Substitutions in a nanobody designed against a Cellulomonas protein

The target was the regulator of ribonuclease activity B domain-containing protein from Cellulomonas sp. WB94.

Target sequence: MEVGAVCPRLRPVDLESLVDQQRQKTAETWSVLLDHGLREGSPLDVETFFFADDEAAAVSLVEALAAEGTTATTESFQAKAGLFRKKTVWAVQADSALPVASLAVLADLTEAMVRQAARAGAVYDGWGAQIPES

Starting nanobody, numbered sequentially rather than by an antibody scheme: QVKLQQSGGGLVQPGGSLRLSCAASESDRDFYLMGWYRQAPGNQRELVATILSDGNRLYADSVKGRFTISRDNAKNTVYLQMNNLEPGDTAVYYCNLESREDEEGDEDYWGQGTQVTVSS

All structures and binding outcomes here were computed predictions, and none was checked by experiment.

Mutant 1. After G55H, the binder was predicted to bind more tightly than the starting design. Gly55, in the binder's CDR2 loop, had only grazed Asp125 and Trp127 on a target strand. Histidine supplied a side chain that hydrogen-bonded to Asp125, a plausible source of the gain. This mutant became the current lead.

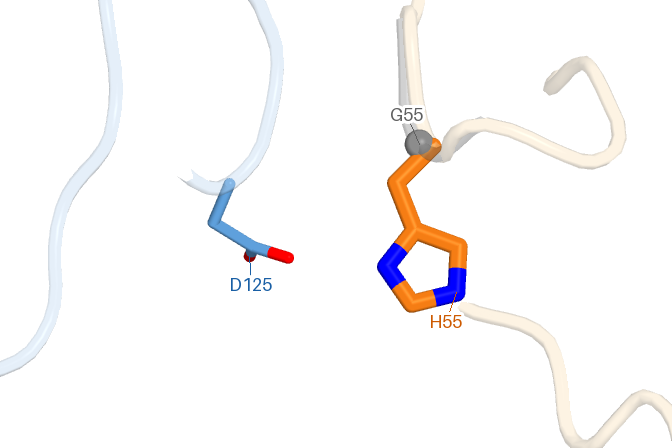
G55H beside target Asp125, with the old residue in gray, the new side chain in orange and the target residue in blue. Dashes in these pictures mark polar contacts in a single prediction; only those that persist from model to model count as bonds in the text.

Mutant 2. Modeling suggested that, with H55Y and R57Y in CDR2, the binder lost much of its affinity. In the lead, His55 hydrogen-bonded to target Asp125, while Arg57 formed a salt bridge with that aspartate, bonded to its backbone and lay against target Phe49. The mutant could not be placed reliably, so its contacts were unknown. Losing arginine's charge may have mattered, but neither substitution was tested alone.

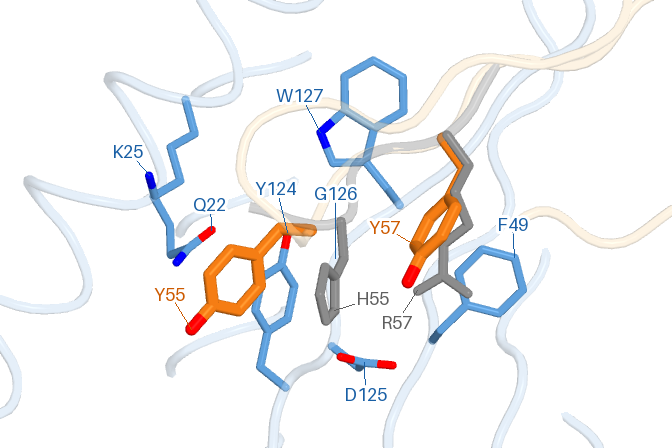
H55Y and R57Y, with target residues including Phe49, Asp125 and Trp127.

Mutant 3. Relative to the current lead, Y59K seemed to disfavor complex formation in the predictions. Tyr59 in CDR2 made backbone-to-backbone hydrogen bonds with target Ala129 and Ile131. Lysine kept these and added a salt bridge to target Glu47, so the contacts did not explain the decline. An extra charge pair was no guarantee of improvement, and Tyr59 stayed.

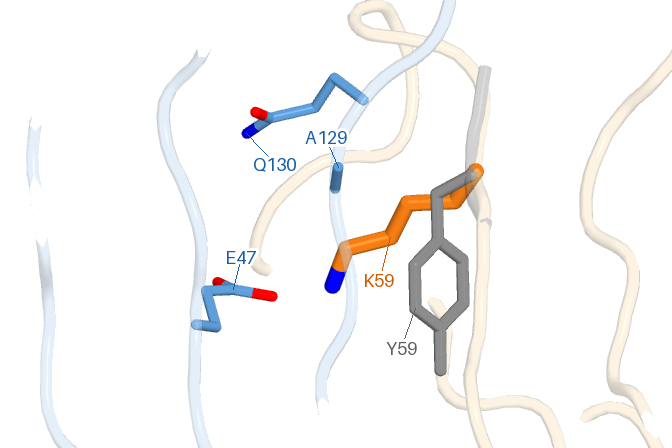
Y59K near target Glu47, Ala129 and Gln130.

Mutant 4. Carrying H55R and R57T, the binder was predicted to attach far less firmly. Its salt bridge to target Asp125 moved from position 57 to Arg55, replacing the histidine's hydrogen bond. Thr57 preserved the backbone pairing with target Trp127 and Ala129 but lost the contact with Phe49 and the bond to the Asp125 backbone. This suggested that a nearby positive charge could not replace everything Arg57 did, although Arg55 may have carried its own cost.

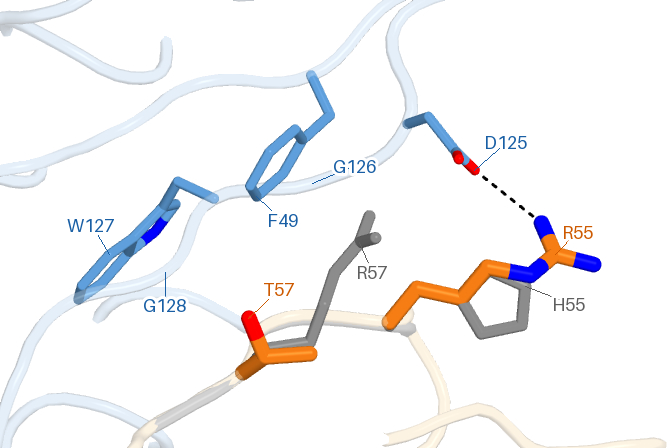
H55R and R57T, with target Phe49 and Asp125 through Gly128.

Mutant 5. After L33V in CDR1 and N56Q in CDR2, the binder was expected to bind much more loosely. Binder Leu33 had rested on target Val32, and Asn56 had nestled against target Thr29 and Trp127, hydrogen-bonding to the threonine and to the tryptophan's backbone. No dependable model of the new complex emerged. Glutamine's extra carbon may have misplaced the amide, though the shorter valine could also have contributed.

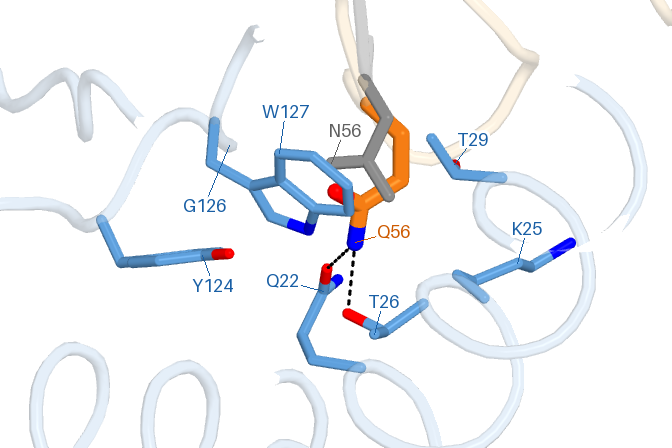
N56Q among target residues including Thr26, Thr29 and Trp127.

Mutant 6. Modeling suggested that, upon L58H, the binder suffered a large loss of affinity. Leu58 in CDR2 had sat between the target's helix (Thr29, Val32 and Leu33) and strand (Ala129 and Ile131). The mutant's binding geometry was uncertain, but as a single substitution it showed how sensitive this position was. A flat, polar ring probably suited the largely hydrophobic patch poorly.

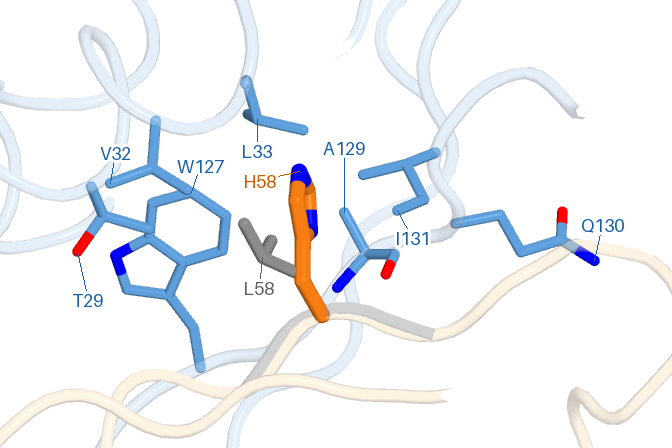
L58H laid onto the earlier design's pose, with target residues including Thr29, Val32, Leu33 and Ile131.

Mutant 7. Relative to the current lead, L52A with R57T was predicted to disfavor complex formation strongly. Leu52 in CDR2 had leaned on Glu28 and Thr29 of the target helix, while Arg57 engaged target Phe49 and Asp125. Shortening both side chains plausibly removed support on both sides of the site, but the modeling gave no trustworthy arrangement in which to check this.

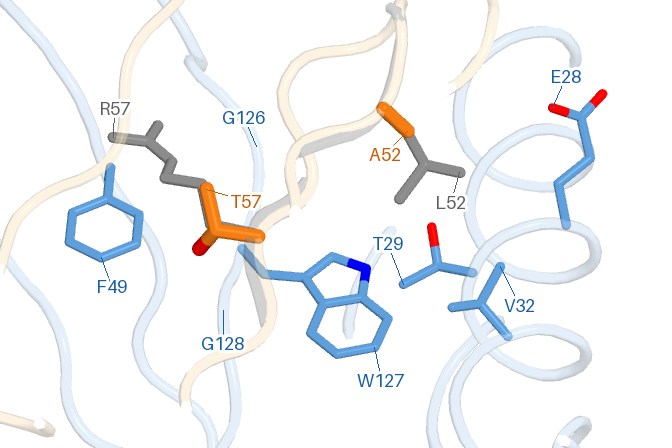
L52A and R57T laid onto the earlier design's pose, with target residues including Glu28, Thr29 and Phe49.

Mutant 8. Carrying L33I, the binder was expected to attach with about equal firmness. Leucine at this CDR1 position had packed against target Val32, whereas isoleucine only brushed it. Close packing there therefore appeared to contribute little. The current lead kept Leu33 and still differed from the start only by G55H.

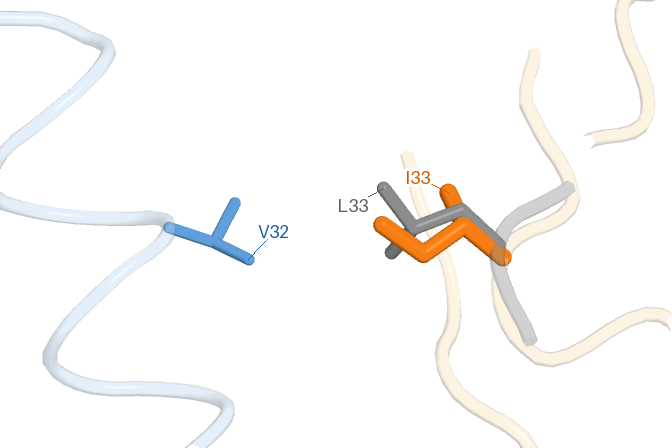
L33I beside target Val32.

Mutant 9. After D54N in CDR2, the binder was predicted to hold the target more tightly. Asp54 had lain against target Lys25 without forming a salt bridge. Asparagine kept that contact and also met target Gln22, hydrogen-bonding to it. An amide can donate hydrogen bonds as a carboxylate cannot, which may explain the benefit of so small a change in shape. D54N joined G55H in the current lead.

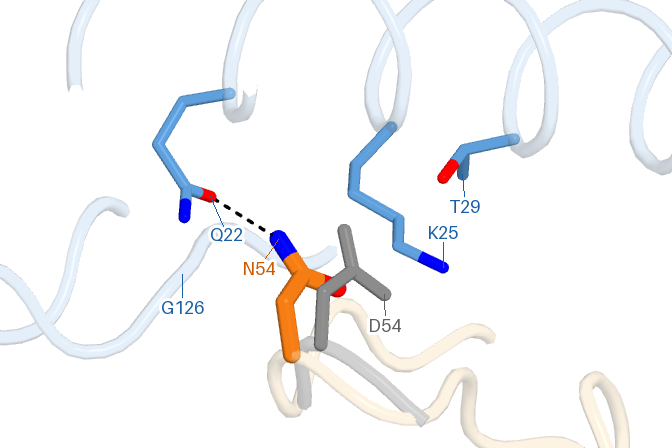
D54N with target Gln22, Lys25, Thr29 and Gly126.

Mutant 10. Modeling suggested that, upon N54R, the binder's affinity fell sharply. Asn54 had engaged target Gln22 and Lys25, but arginine found no stable partner. The effects spread: binder His55 switched its hydrogen bond from target Asp125 to Gln22, and binder Leu33 came away from target Val32. The long, charged side chain seemed to fit poorly and to unsettle the surrounding interface.

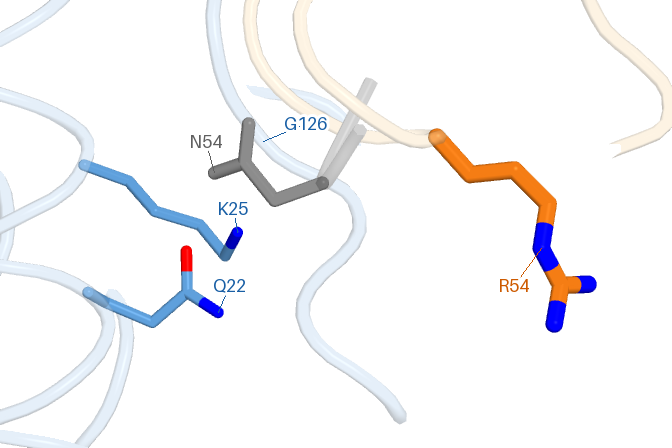
N54R with target Gln22, Lys25 and Gly126.

Mutant 11. Relative to the current lead, Y32S with L58W seemed in the predictions to disfavor complex formation heavily. Tyr32 in CDR1 had only skimmed target Glu28, whereas Leu58 occupied the hydrophobic patch between helix and strand. The mutant had no convincing placement on the target. Tryptophan may have been too bulky for that patch, though an effect of serine on CDR1 could not be excluded.

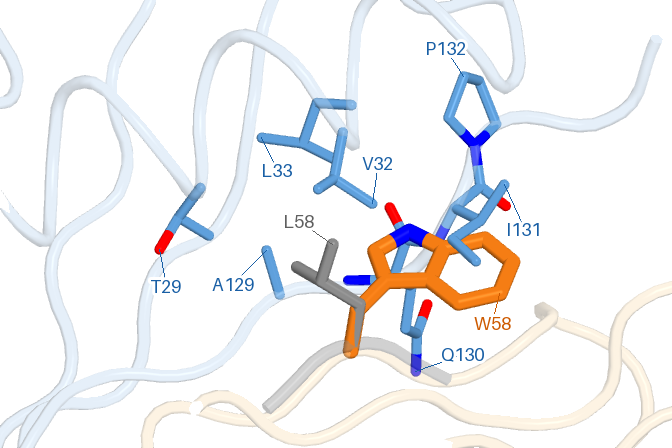
L58W laid onto the earlier design's pose, with target residues including Val32, Leu33, Ala129 and Ile131.

Mutant 12. Carrying L33P and L52Y, the binder was predicted to attach much less firmly. Pro33 gave up the contact with target Val32, and Tyr52 merely grazed target Thr29 and Val32 where leucine had rested on Glu28 and Thr29. Binder Leu47 also lost its packing with target His36, as did Asn56 with target Thr29, and Ser53 lost its hydrogen bond to target Lys25. Proline's rigid backbone, tyrosine's bulk or both may have loosened the fit along the helix.

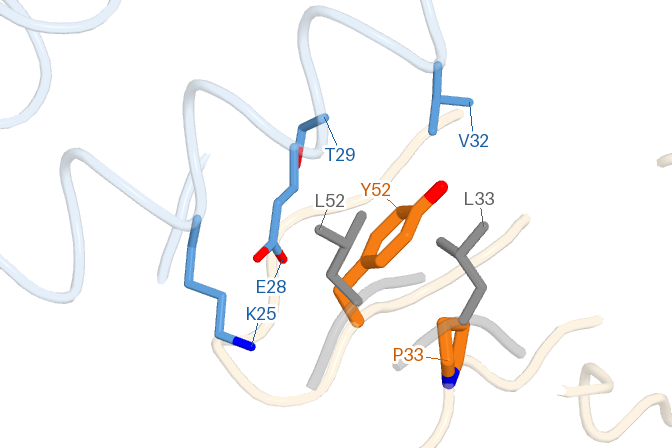
L33P and L52Y facing target Lys25, Glu28, Thr29 and Val32.

Mutant 13. After S53D and L58I, both in CDR2, the binder was expected to bind more tightly. Asp53 replaced serine's hydrogen bond to target Lys25 with a salt bridge, despite sitting near the similarly charged target Glu28. Ile58 kept leucine's contacts with target Thr29, Val32, Leu33 and Ile131, though not Ala129. Elsewhere, target Ile131 gained a backbone hydrogen bond with binder Asp61 and lost contact with binder Leu47. The salt bridge was an attractive explanation, but neither substitution could be credited alone. Both entered the current lead.

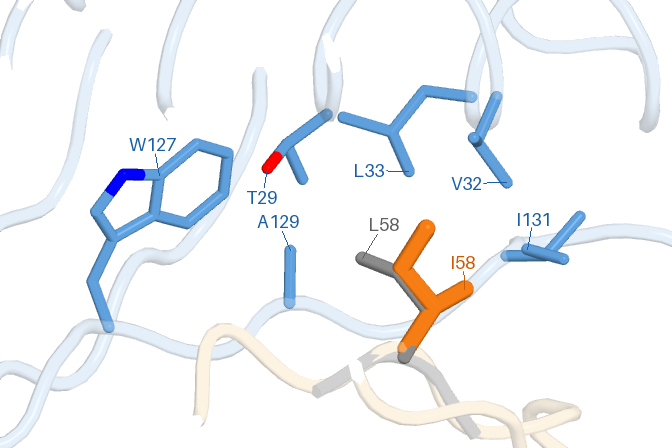
L58I among target Thr29, Val32, Leu33, Trp127, Ala129 and Ile131.

Mutant 14. Modeling suggested that, with N54T and N56D, the binder lost affinity. Thr54 still touched target Lys25 but lacked asparagine's hydrogen bond to Gln22. Asp56 retained the contacts with target Thr29 and Trp127 and even added a hydrogen bond to the latter. The missing Gln22 bond, or the cost of stripping water from a charged group at position 56, may have outweighed that addition.

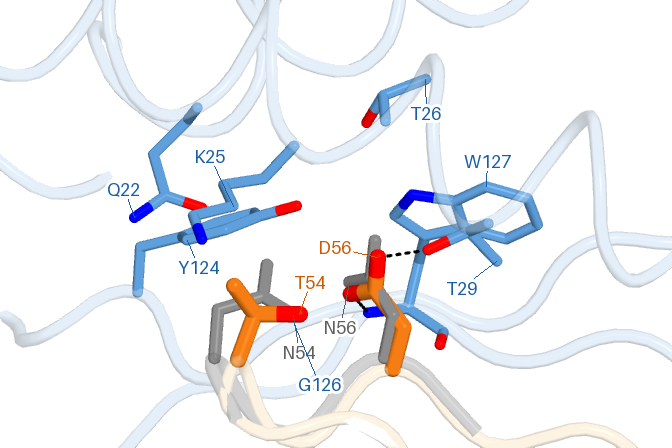
N54T and N56D, with target residues including Gln22, Lys25, Thr29 and Trp127.

Mutant 15. Relative to the current lead, N54Q with I58M was predicted to make complex formation far less favorable. Gln54 left target Gln22 and Lys25 and made only glancing contact with Asp125. Met58 touched the same target residues as isoleucine had, while binder Leu52 lost its packing against target Thr29. The contacts pointed toward the longer amide at position 54, although flexible methionine could have fitted the same neighbors less well.

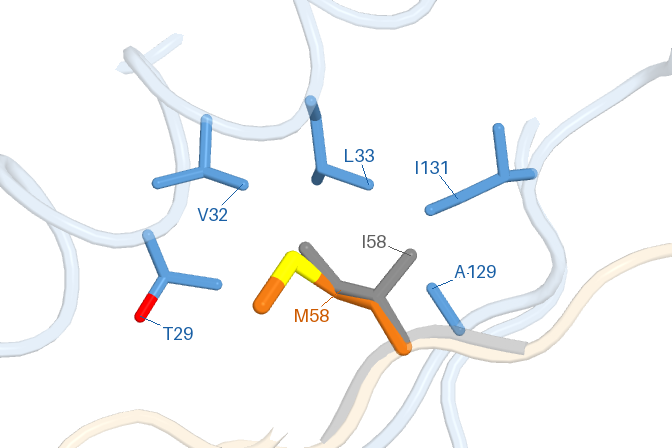
I58M among target Thr29, Val32, Leu33, Ala129 and Ile131.

Mutant 16. Carrying H55Y and N56E, the binder was expected to attach far less firmly. Tyr55 lost histidine's hydrogen bond to target Asp125 and scarcely reached that residue or Trp127. Glu56 hydrogen-bonded to target Thr26, Thr29 and Trp127 but no longer to the Trp127 backbone, and binder Asn54 lost its bond to target Gln22. The new hydrogen bonds apparently did not make up for those displaced, and the current lead stood.

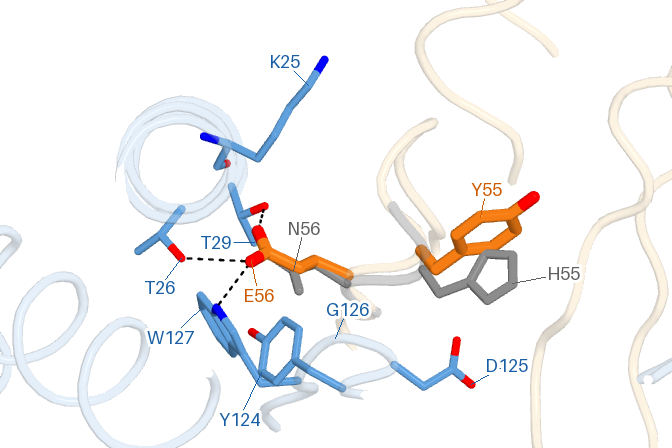
H55Y and N56E, with target residues including Thr26, Thr29, Asp125 and Trp127.

The best design overall was mutant 13, which carried S53D, D54N, G55H and L58I. It was predicted to bind far better than the starting nanobody, and its interface was modeled with confidence.

Final sequence: QVKLQQSGGGLVQPGGSLRLSCAASESDRDFYLMGWYRQAPGNQRELVATILDNHNRIYADSVKGRFTISRDNAKNTVYLQMNNLEPGDTAVYYCNLESREDEEGDEDYWGQGTQVTVSS

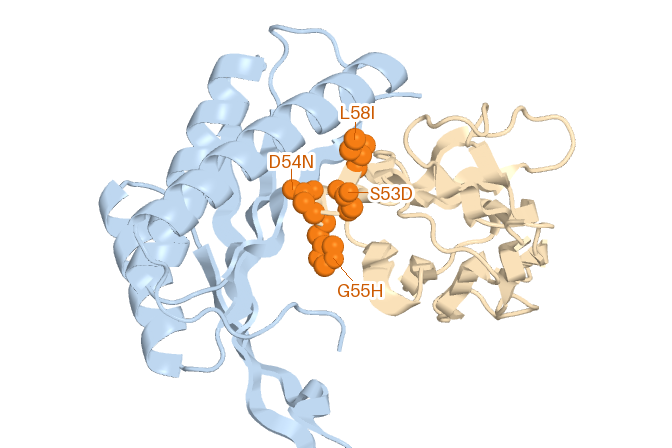
The whole final complex, with the target in pale blue, the binder in pale orange and the side chains that differ from the start as orange spheres.

The predictions favored a binder whose CDR2 spanned the target's helix and the neighboring strand. Binder Arg57, Tyr59 and framework Asp61 paired through their backbones with target Trp127, Ala129 and Ile131. Along that strand, the preferred side chains were histidine at 55 for target Asp125, arginine at 57 for Asp125 and nearby Phe49, and asparagine at 56 to link the Trp127 backbone with Thr29 on the helix. Facing the helix, the models favored leucine at 52, a short neutral amide at 54 for target Gln22, and the combination of aspartate at 53 for target Lys25 with a branched aliphatic residue at 58 for the hydrophobic patch. Binder Tyr37 and Leu47 against target His36, and CDR3 Arg100 paired with target Glu28, were among the outlying contacts that were never varied.

The predictions argued against aromatic rings at binder position 58, long side chains at 54 and lysine at 59. Every mutant that replaced Leu52, Asn56 or Arg57 also fared worse, though always alongside another substitution. What the models rewarded were modest changes that added a well-placed polar interaction while preserving the backbone pairing and most of the hydrophobic packing.